# Side-chain replacements in a minibinder against EngB

The target is the probable GTP-binding protein EngB from Natranaerobius thermophilus.

Target sequence: MKVTNAEYMASAYLSSQFPSEMYPEISFIGRSNVGKSSLINTLINRKNLAYTSKQPGKTRTINFFLINKSLYFVDLPGYGFAKVSKTMQKDWEQLVNAYLSQRNTLKLSILIIDGRHGPKDADIDMFDYLLDFERPVLLVATKMDKVKANKRKQRITEMRSALELDQDDELITFSSATGEGKNELWQIIEDLL

Starting binder sequence: DKELEAMLKEYEYLKKKIEKYEKWLKENKGKSSKKRMKRVKWKLIMAIFRLDRVVKRIKKYLQ

This is the structural model for those sequences.
């Protein structure tokens, strides 16, 4: 996909703030600091459009980016960050549940897992949670450029085993640094349009 | 035409996978754990998702 327009459209703290269901939606989900913003920015050829605030106490939101005035990229708040309050965790769960259960225009959720170190227990829990919504979930392993070449096949095998994947189940390998996986992800997304 | 043959082969493969998962889910309803049922249902959903994509690619190729 040639991205000719990409803009930040909306930020939602509550389901009442979700924009009108005018466009197909691709959601992006991952642990905090997994490289989700970098992956989104790589897909749309931007440096900083999808940027997660690192400041403590910031409210977690769902962010909607309008791509080519025809498609939403939906950036879900990161999960699994240690030492969050029970109130913040509850607010996260309510907001994310509202999105995943209510959005009829959601076509695909992309679960992003660190290719060097993942999956962590939180990633497994998130995968199992996403499956409750009975929607397509595509698994993407990021930061594959940081895996040594002679260890790459072993890492992929370990991830597949930890995620309980058989050989037919897709796991897309990705790197924002090299562009690995960008064209494959865009082909999948374009097929939805 | 090798490209069309590959797409048609993928189409037939995915149809067989969908039938396999549908049969498994029907036969194992109430017999298998909730976790296992969810995983097989996910595999079914992804197979349907891939089949829809292959159908679109075939149509585009023939146009």
């Amino acid at each position: 996909m040639k991205v000719t327009n990409a803009e930040y459209m909306a930020s939602a703290y509550l389901s009442s703030q979700f924009p009108s269901e005018m466009y197909p939606e691709i959601s992006f989900i991952g642990r905090s600091n997994v490289g989700k913003s970098s992956l989104i920015n790589t897909l749309i050829n931007r440096k900083n459009l999808a940027y997660t605030s690192k400041q403590p106490g910031k409210t977690r939101t769902i962010n909607f980016f309008l791509i080519n005035k025809s498609l939403y990229f939906v950036d879900l708040p990161g999960y699994g960050f240690a030492k969050v309050s029970k109130t913040m965790q509850k607010d996260w769960e309510q907001l994310v549940n509202a999105y995943l259960s209510q959005r009829n225009t959601l076509k695909l959720s992309i679960l992003i897992i660190d290719g060097r170190h993942g999956p962590k227990d939180a990633d497994i829990d998130m995968f199992d949670y996403l499956l409750d919504f009975e929607r397509p979930v595509l698994l993407v392993a990021t930061k594959m450029d940081k895996v040594k070449a002679n260890k790459r096949k072993q890492r992929i095998t370990e991830m597949r085993s930890a995620l309980e994947l058989d050989q037919d189940d897709e796991l897309i390998t990705f790197s924002s640094a090299t562009g690995e996986g960008k064209n494959e992800l865009w082909q999948i997304i374009e097929d939805l349009l | 035409d090798k490209e069309l043959e590959a797409m048609l082969k993928e189409y037939e493969y995915l149809k067989k996978k969908i039938e396999k998962y549908e049969k498994w889910l029907k036969e194992n309803k109430g017999k298998s754990s909730k976790k296992r049922m969810k995983r097989v249902k996910w595999k079914l959903i992804m197979a349907i998702f891939r089949l829809d994509r292959v159908v679109k690619r075939i149509k585009k190729y023939l146009q």

All structures and binding effects here are computed rather than measured, so they may be mistaken.

## Mutant 1

Q: Do the replacements Y13K, R39Y and I45A compromise the starting design's binding?

A: Yes, predicted binding is badly compromised. Binder Arg39 forms salt bridges with target Asp128 and Glu164 and lies against Phe127; tyrosine gives these up for hydrogen bonds to target Asp166 and Asp169. Y13K loses a hydrogen bond to target Asp168, and I45A leaves a side chain that scarcely reaches target Glu134 and Pro136. Any of these losses could contribute. The starting design remains the running best.

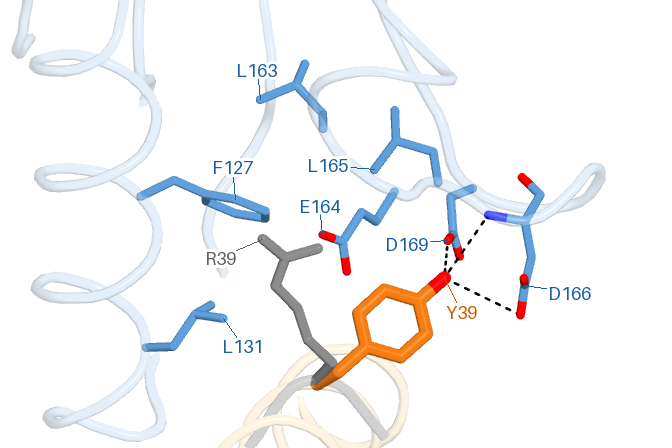
R39Y, with the old side chain gray, the new one orange, and target residues including Phe127, Glu164, Asp166 and Asp169 blue. These views use one predicted model apiece and draw its polar contacts as dashes; the description keeps to bonds found in a majority of the models.

## Mutant 2

Q: How does the mutant with R39Y, M46R and K56G bind compared with the running best?

A: It is predicted to bind far more weakly and is discarded. Its placement is too uncertain to reveal new contacts. Besides losing Arg39, the binder loses Lys56, which hydrogen-bonds to the backbone of target Asp191, and Met46, which rests against target Pro136 and Val137. A charged arginine may suit that nonpolar patch poorly.

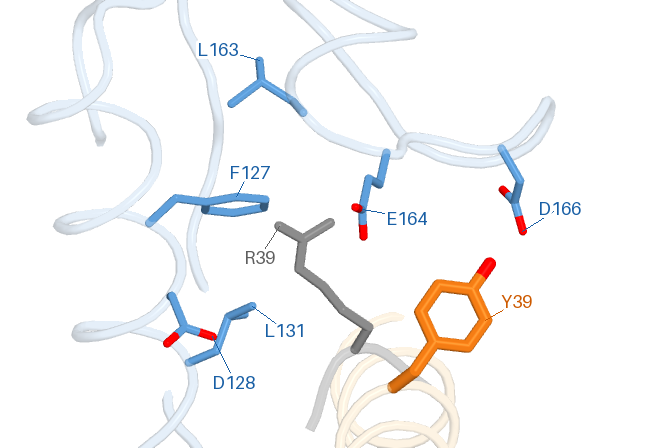
R39Y, shown with target Phe127, Asp128 and Glu164.

## Mutant 3

Q: Judge Y21R, R39Y and R53M together: does binding drop?

A: No, predicted binding holds about steady, and the running best is unchanged. Here binder Tyr39 lies against target Phe127, Leu131 and Glu164, while binder Arg21 gains a salt bridge to target Asp166. R53M sacrifices salt bridges to target Glu170 and Asp191 but keeps contact with Ile188 and adds Leu192. Gains and losses may cancel, so the binder can apparently spare Arg39 in some settings.

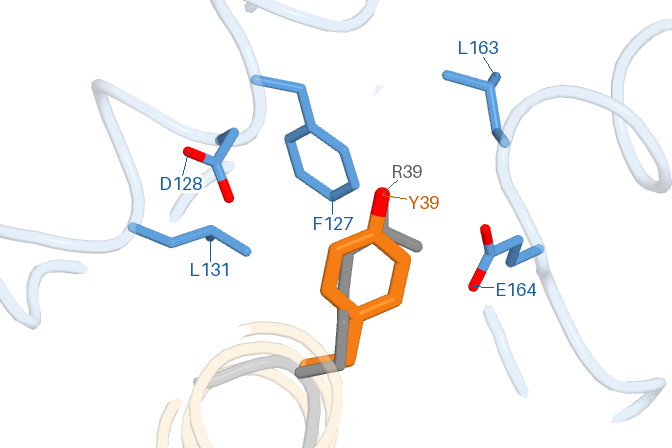
R39Y, shown with target Phe127, Leu131 and Glu164.

## Mutant 4

Q: Suppose K38N is introduced. What happens to binding?

A: Modelled binding stays roughly put, and the replacement is not kept. Binder Lys38 forms a salt bridge with target Asp132 and a hydrogen bond to the Asp128 backbone. Asparagine hydrogen-bonds to target Asp132, and binder Lys34 takes over the salt bridge, which probably cushions the change.

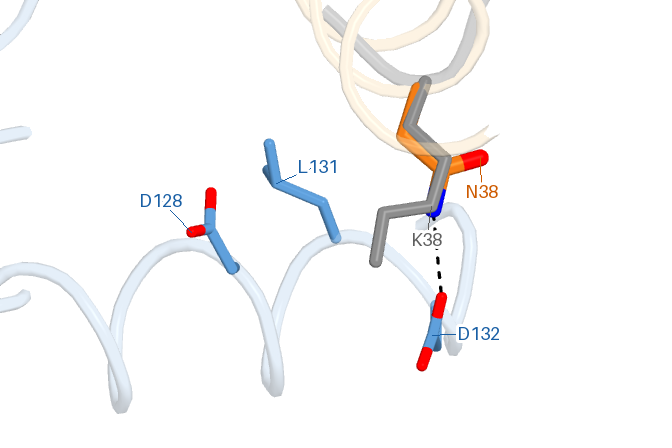
K38N beside target Asp128, Leu131 and Asp132.

## Mutant 5

Q: Would K43Y, R50Y and R53V be a gain or a loss for binding?

A: A predicted loss, so the starting design stays. K43Y removes salt bridges to target Asp166 and Asp169, and R53V removes those to target Glu170 and Asp191. R50Y trades a hydrogen bond to the backbone of target Asp168 for one to Glu170. Stripping positive charge opposite so acidic a surface is a plausible cause, though no replacement is isolated.

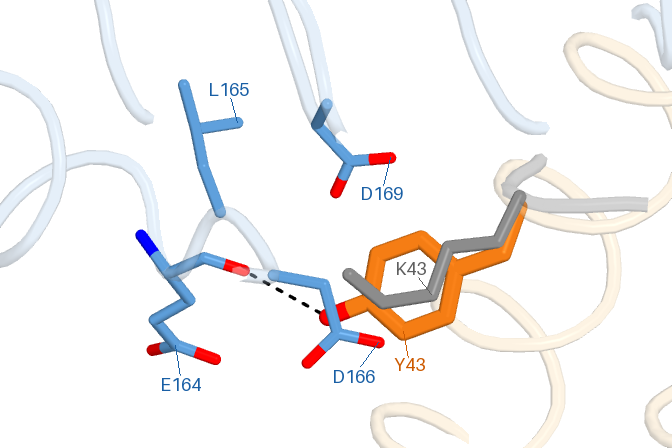
K43Y beside target Glu164, Asp166 and Asp169.

## Mutant 6

Q: Does M46L compromise binding?

A: Yes, predicted binding weakens, and the binder keeps Met46. Methionine nestles against target Pro136 and Val137, which leucine only grazes. Both are hydrophobic, so the shorter, branched leucine probably lacks the reach. Binder Lys17 also loses its salt bridge to target Asp168.

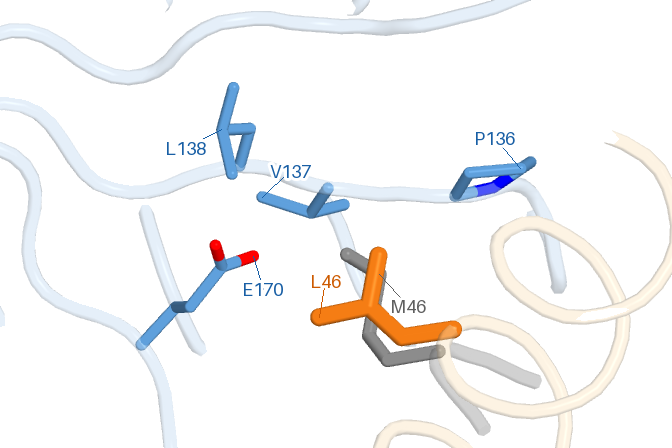
M46L beside target Pro136, Val137 and Leu138.

## Mutant 7

Q: How does the mutant with K38H, R39Y and K41D compare with the running best?

A: It is expected to bind far more weakly and is dropped. No reliable binding arrangement emerges, so only the old contacts offer clues. Binder Lys38, Arg39 and Lys41 form salt bridges across target Asp128, Asp132, Glu134 and Glu164. The replacements largely erase that positive charge, and binder Asp41 might repel target Glu134.

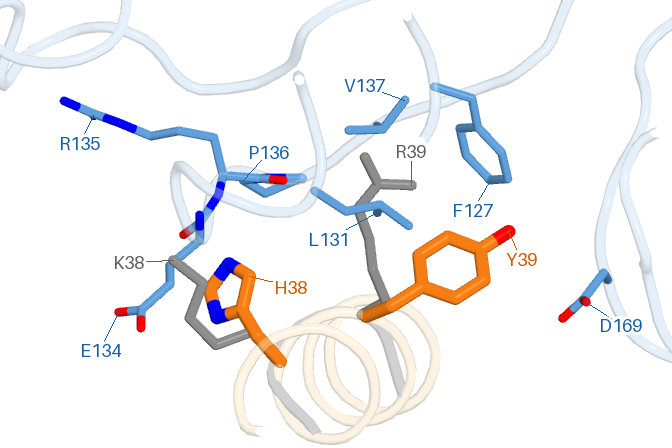
R39Y and K38H, with the old binder laid onto the new pose, shown with target Phe127, Leu131, Glu134 and Pro136.

## Mutant 8

Q: Judge K35H: does binding drop?

A: No, predicted binding climbs slightly. Binder Lys35 only brushes target Asp128 and Glu164, whereas histidine rests against Glu164 and hydrogen-bonds to it. The compact ring may hold this contact more steadily than flexible lysine. K35H enters the running best.

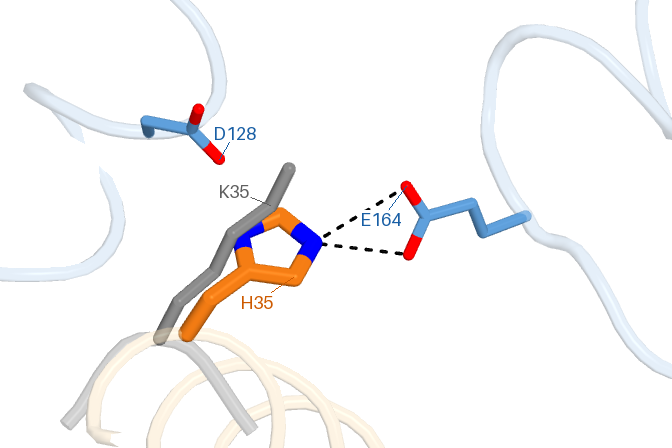
K35H beside target Asp128 and Glu164.

## Mutant 9

Q: What happens to binding if L14N, W24F and R50F are added?

A: Predicted binding increases, and all three are carried forward. In the running best, binder Arg50 hardly engages target Asp168 and Glu170. Phenylalanine settles against target Glu170 and Ile188, covering nonpolar surface. Binder positions 14 and 24 make no lasting target contact before or after, so R50F is the likeliest contributor. Indirect effects remain possible, since binder Lys20 also replaces Lys17 in a salt bridge to target Asp168.

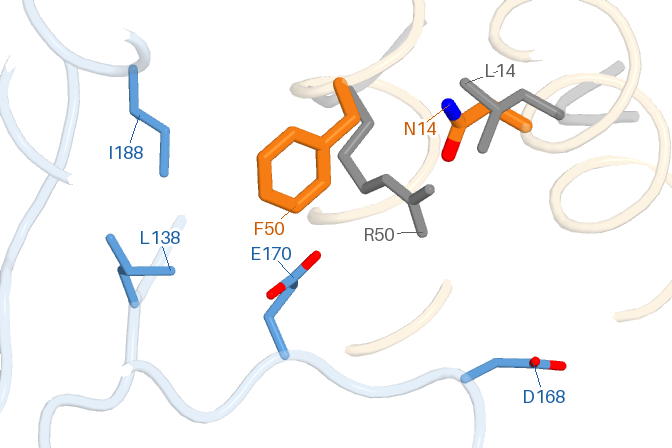
R50F and L14N, shown with target Leu138, Asp168, Glu170 and Ile188.

## Mutant 10

Q: Would Y13K, W42F and K56W be a gain or a loss?

A: A predicted loss, and none is kept. Binder Trp42 sits among target Phe127, Leu131, Leu139, Leu165 and Asp169 and hydrogen-bonds to the Val137 backbone. Phenylalanine covers less of this pocket and has no side-chain donor for that bond. Y13K again loses contact with target Asp168. Binder Trp56 gains contact with target Asp191, apparently too little to compensate.

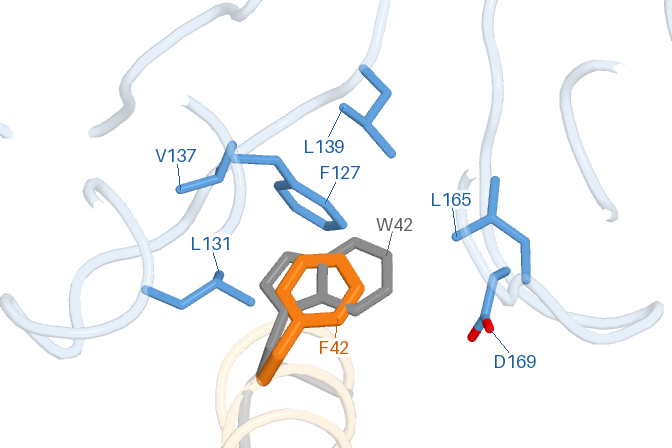
W42F among target Phe127, Leu131, Val137, Leu139 and Leu165.

## Mutant 11

Q: Do R39Q, F49W and F50S compromise binding?

A: Yes, computed binding suffers, and the running best stands. R39Q forfeits salt bridges to target Asp128 and Glu164, and F50S abandons target Glu170 and Ile188. Binder Trp49 meets target Leu108, Pro136, Ile188 and Leu192 just as phenylalanine does, so the other replacements look more responsible.

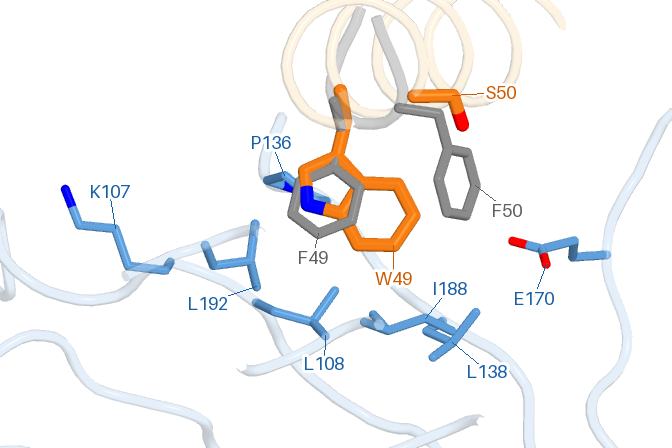
F49W and F50S, shown with target Leu108, Pro136, Glu170, Ile188 and Leu192.

## Mutant 12

Q: How does the mutant with Y13F, E22K and W42Y bind compared with the running best?

A: It is predicted to bind about equally well and is not adopted. Binder Tyr42 loses contact with target Leu139 and Leu165 but, unlike phenylalanine, preserves the hydrogen bond to the target's Val137 backbone. That suggests the bond matters, although the accompanying replacements differ. Binder Phe13 still leans on target Asp168 without tyrosine's hydrogen bond, and binder position 22 stays out of contact.

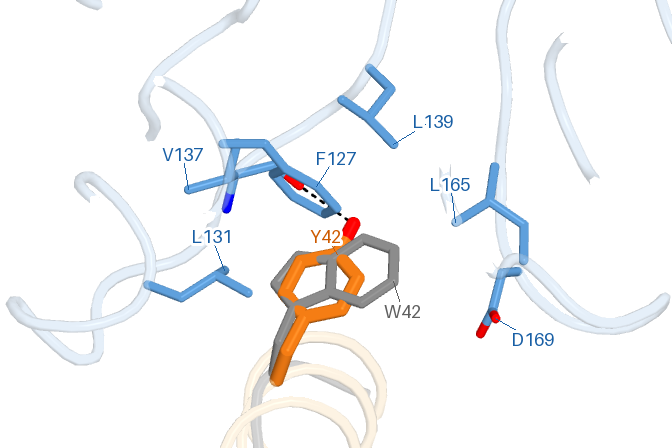
W42Y among target Phe127, Leu131, Val137, Leu139 and Leu165.

## Mutant 13

Q: Judge Y13K, H35K and D52F together: does binding drop?

A: Yes, predicted binding drops, so the mutant is set aside. H35K exchanges the ring's contact with target Glu164 for a salt bridge, reversing an earlier slight gain. Y13K nearly lets go of target Asp168. Both may contribute. Binder position 52 has no stable target contact either way, so contacts cannot explain any effect of D52F.

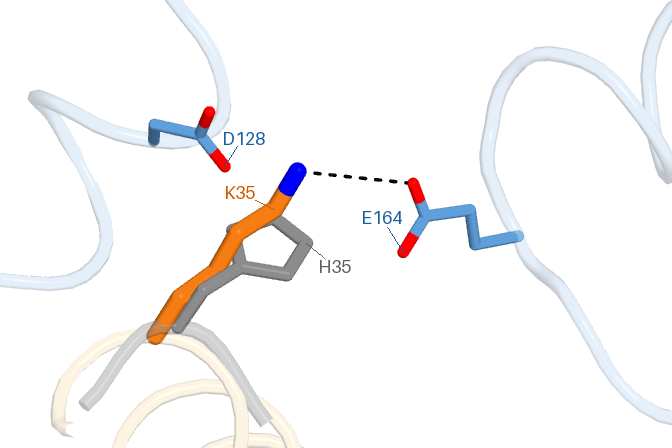
H35K beside target Asp128 and Glu164.

## Mutant 14

Q: Suppose Y13F, E22K and R53G are introduced. What happens to binding?

A: Predicted binding increases, and all three are kept. Binder Phe13 retains contact with target Asp168, and binder Lys22 stays clear of the target. R53G removes a salt bridge to target Asp191 and contact with Ile188. However, binder Arg57 now pairs with target Asp191 and touches Gln187, while binder Lys56 hydrogen-bonds to the backbone of target Leu192. Glycine may make room for these neighbours, but its effect is not isolated, and the Arg57 salt bridge also appears in mutants 10 and 12.

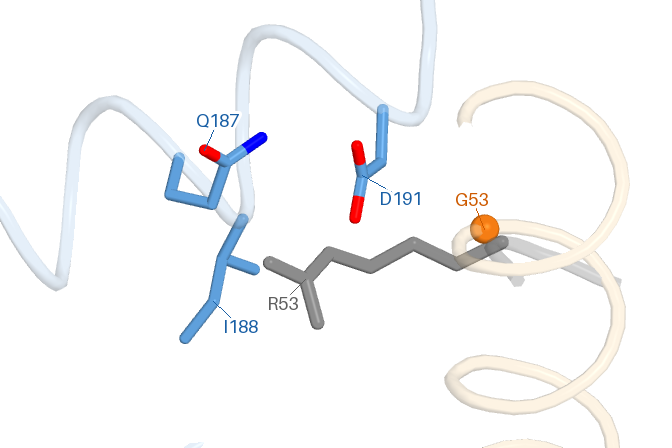
R53G beside target Gln187, Ile188 and Asp191.

## What EngB wants from a binder

Mutant 14 is the overall best, carrying Y13F, L14N, E22K, W24F, K35H, R50F and R53G. It is predicted to bind far better than the start, with a confidently modelled interface.

Final binder sequence: DKELEAMLKEYEFNKKKIEKYKKFLKENKGKSSKHRMKRVKWKLIMAIFFLDGVVKRIKKYLQ

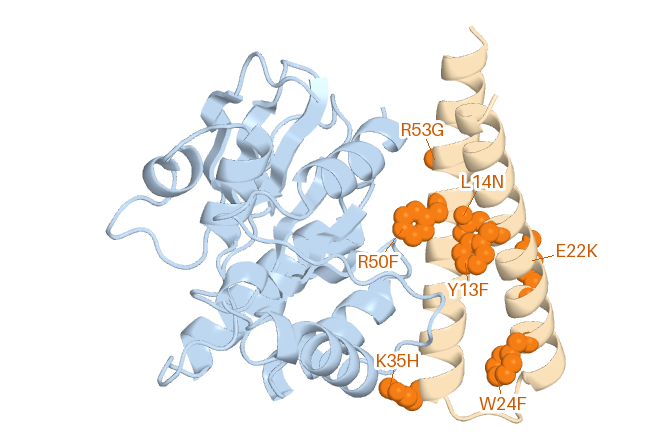
The whole final complex, with the target pale blue, the binder pale orange and side chains that differ from the start as orange spheres.

The predictions favor a hydrophobic stripe along the binder's second helix: Trp42, Ile45, Met46, Phe49 and Phe50. Position 42 appears to suit an aromatic ring that donates a hydrogen bond, position 46 a long, flexible nonpolar chain, and positions 49 and 50 aromatic rings near target Ile188.

Around that stripe, they favor positive charges at binder positions 20, 38, 39, 41, 43 and 57, facing the target's acidic residues. Histidine is slightly preferred at binder position 35, an aromatic ring seems useful at 13, and 53 need not be charged.

They disfavor M46L and the combinations that strip several salt bridges without replacing them. Every mutant containing Y13K, and most containing R39Y, is also predicted to bind more weakly, although neither replacement is tested alone.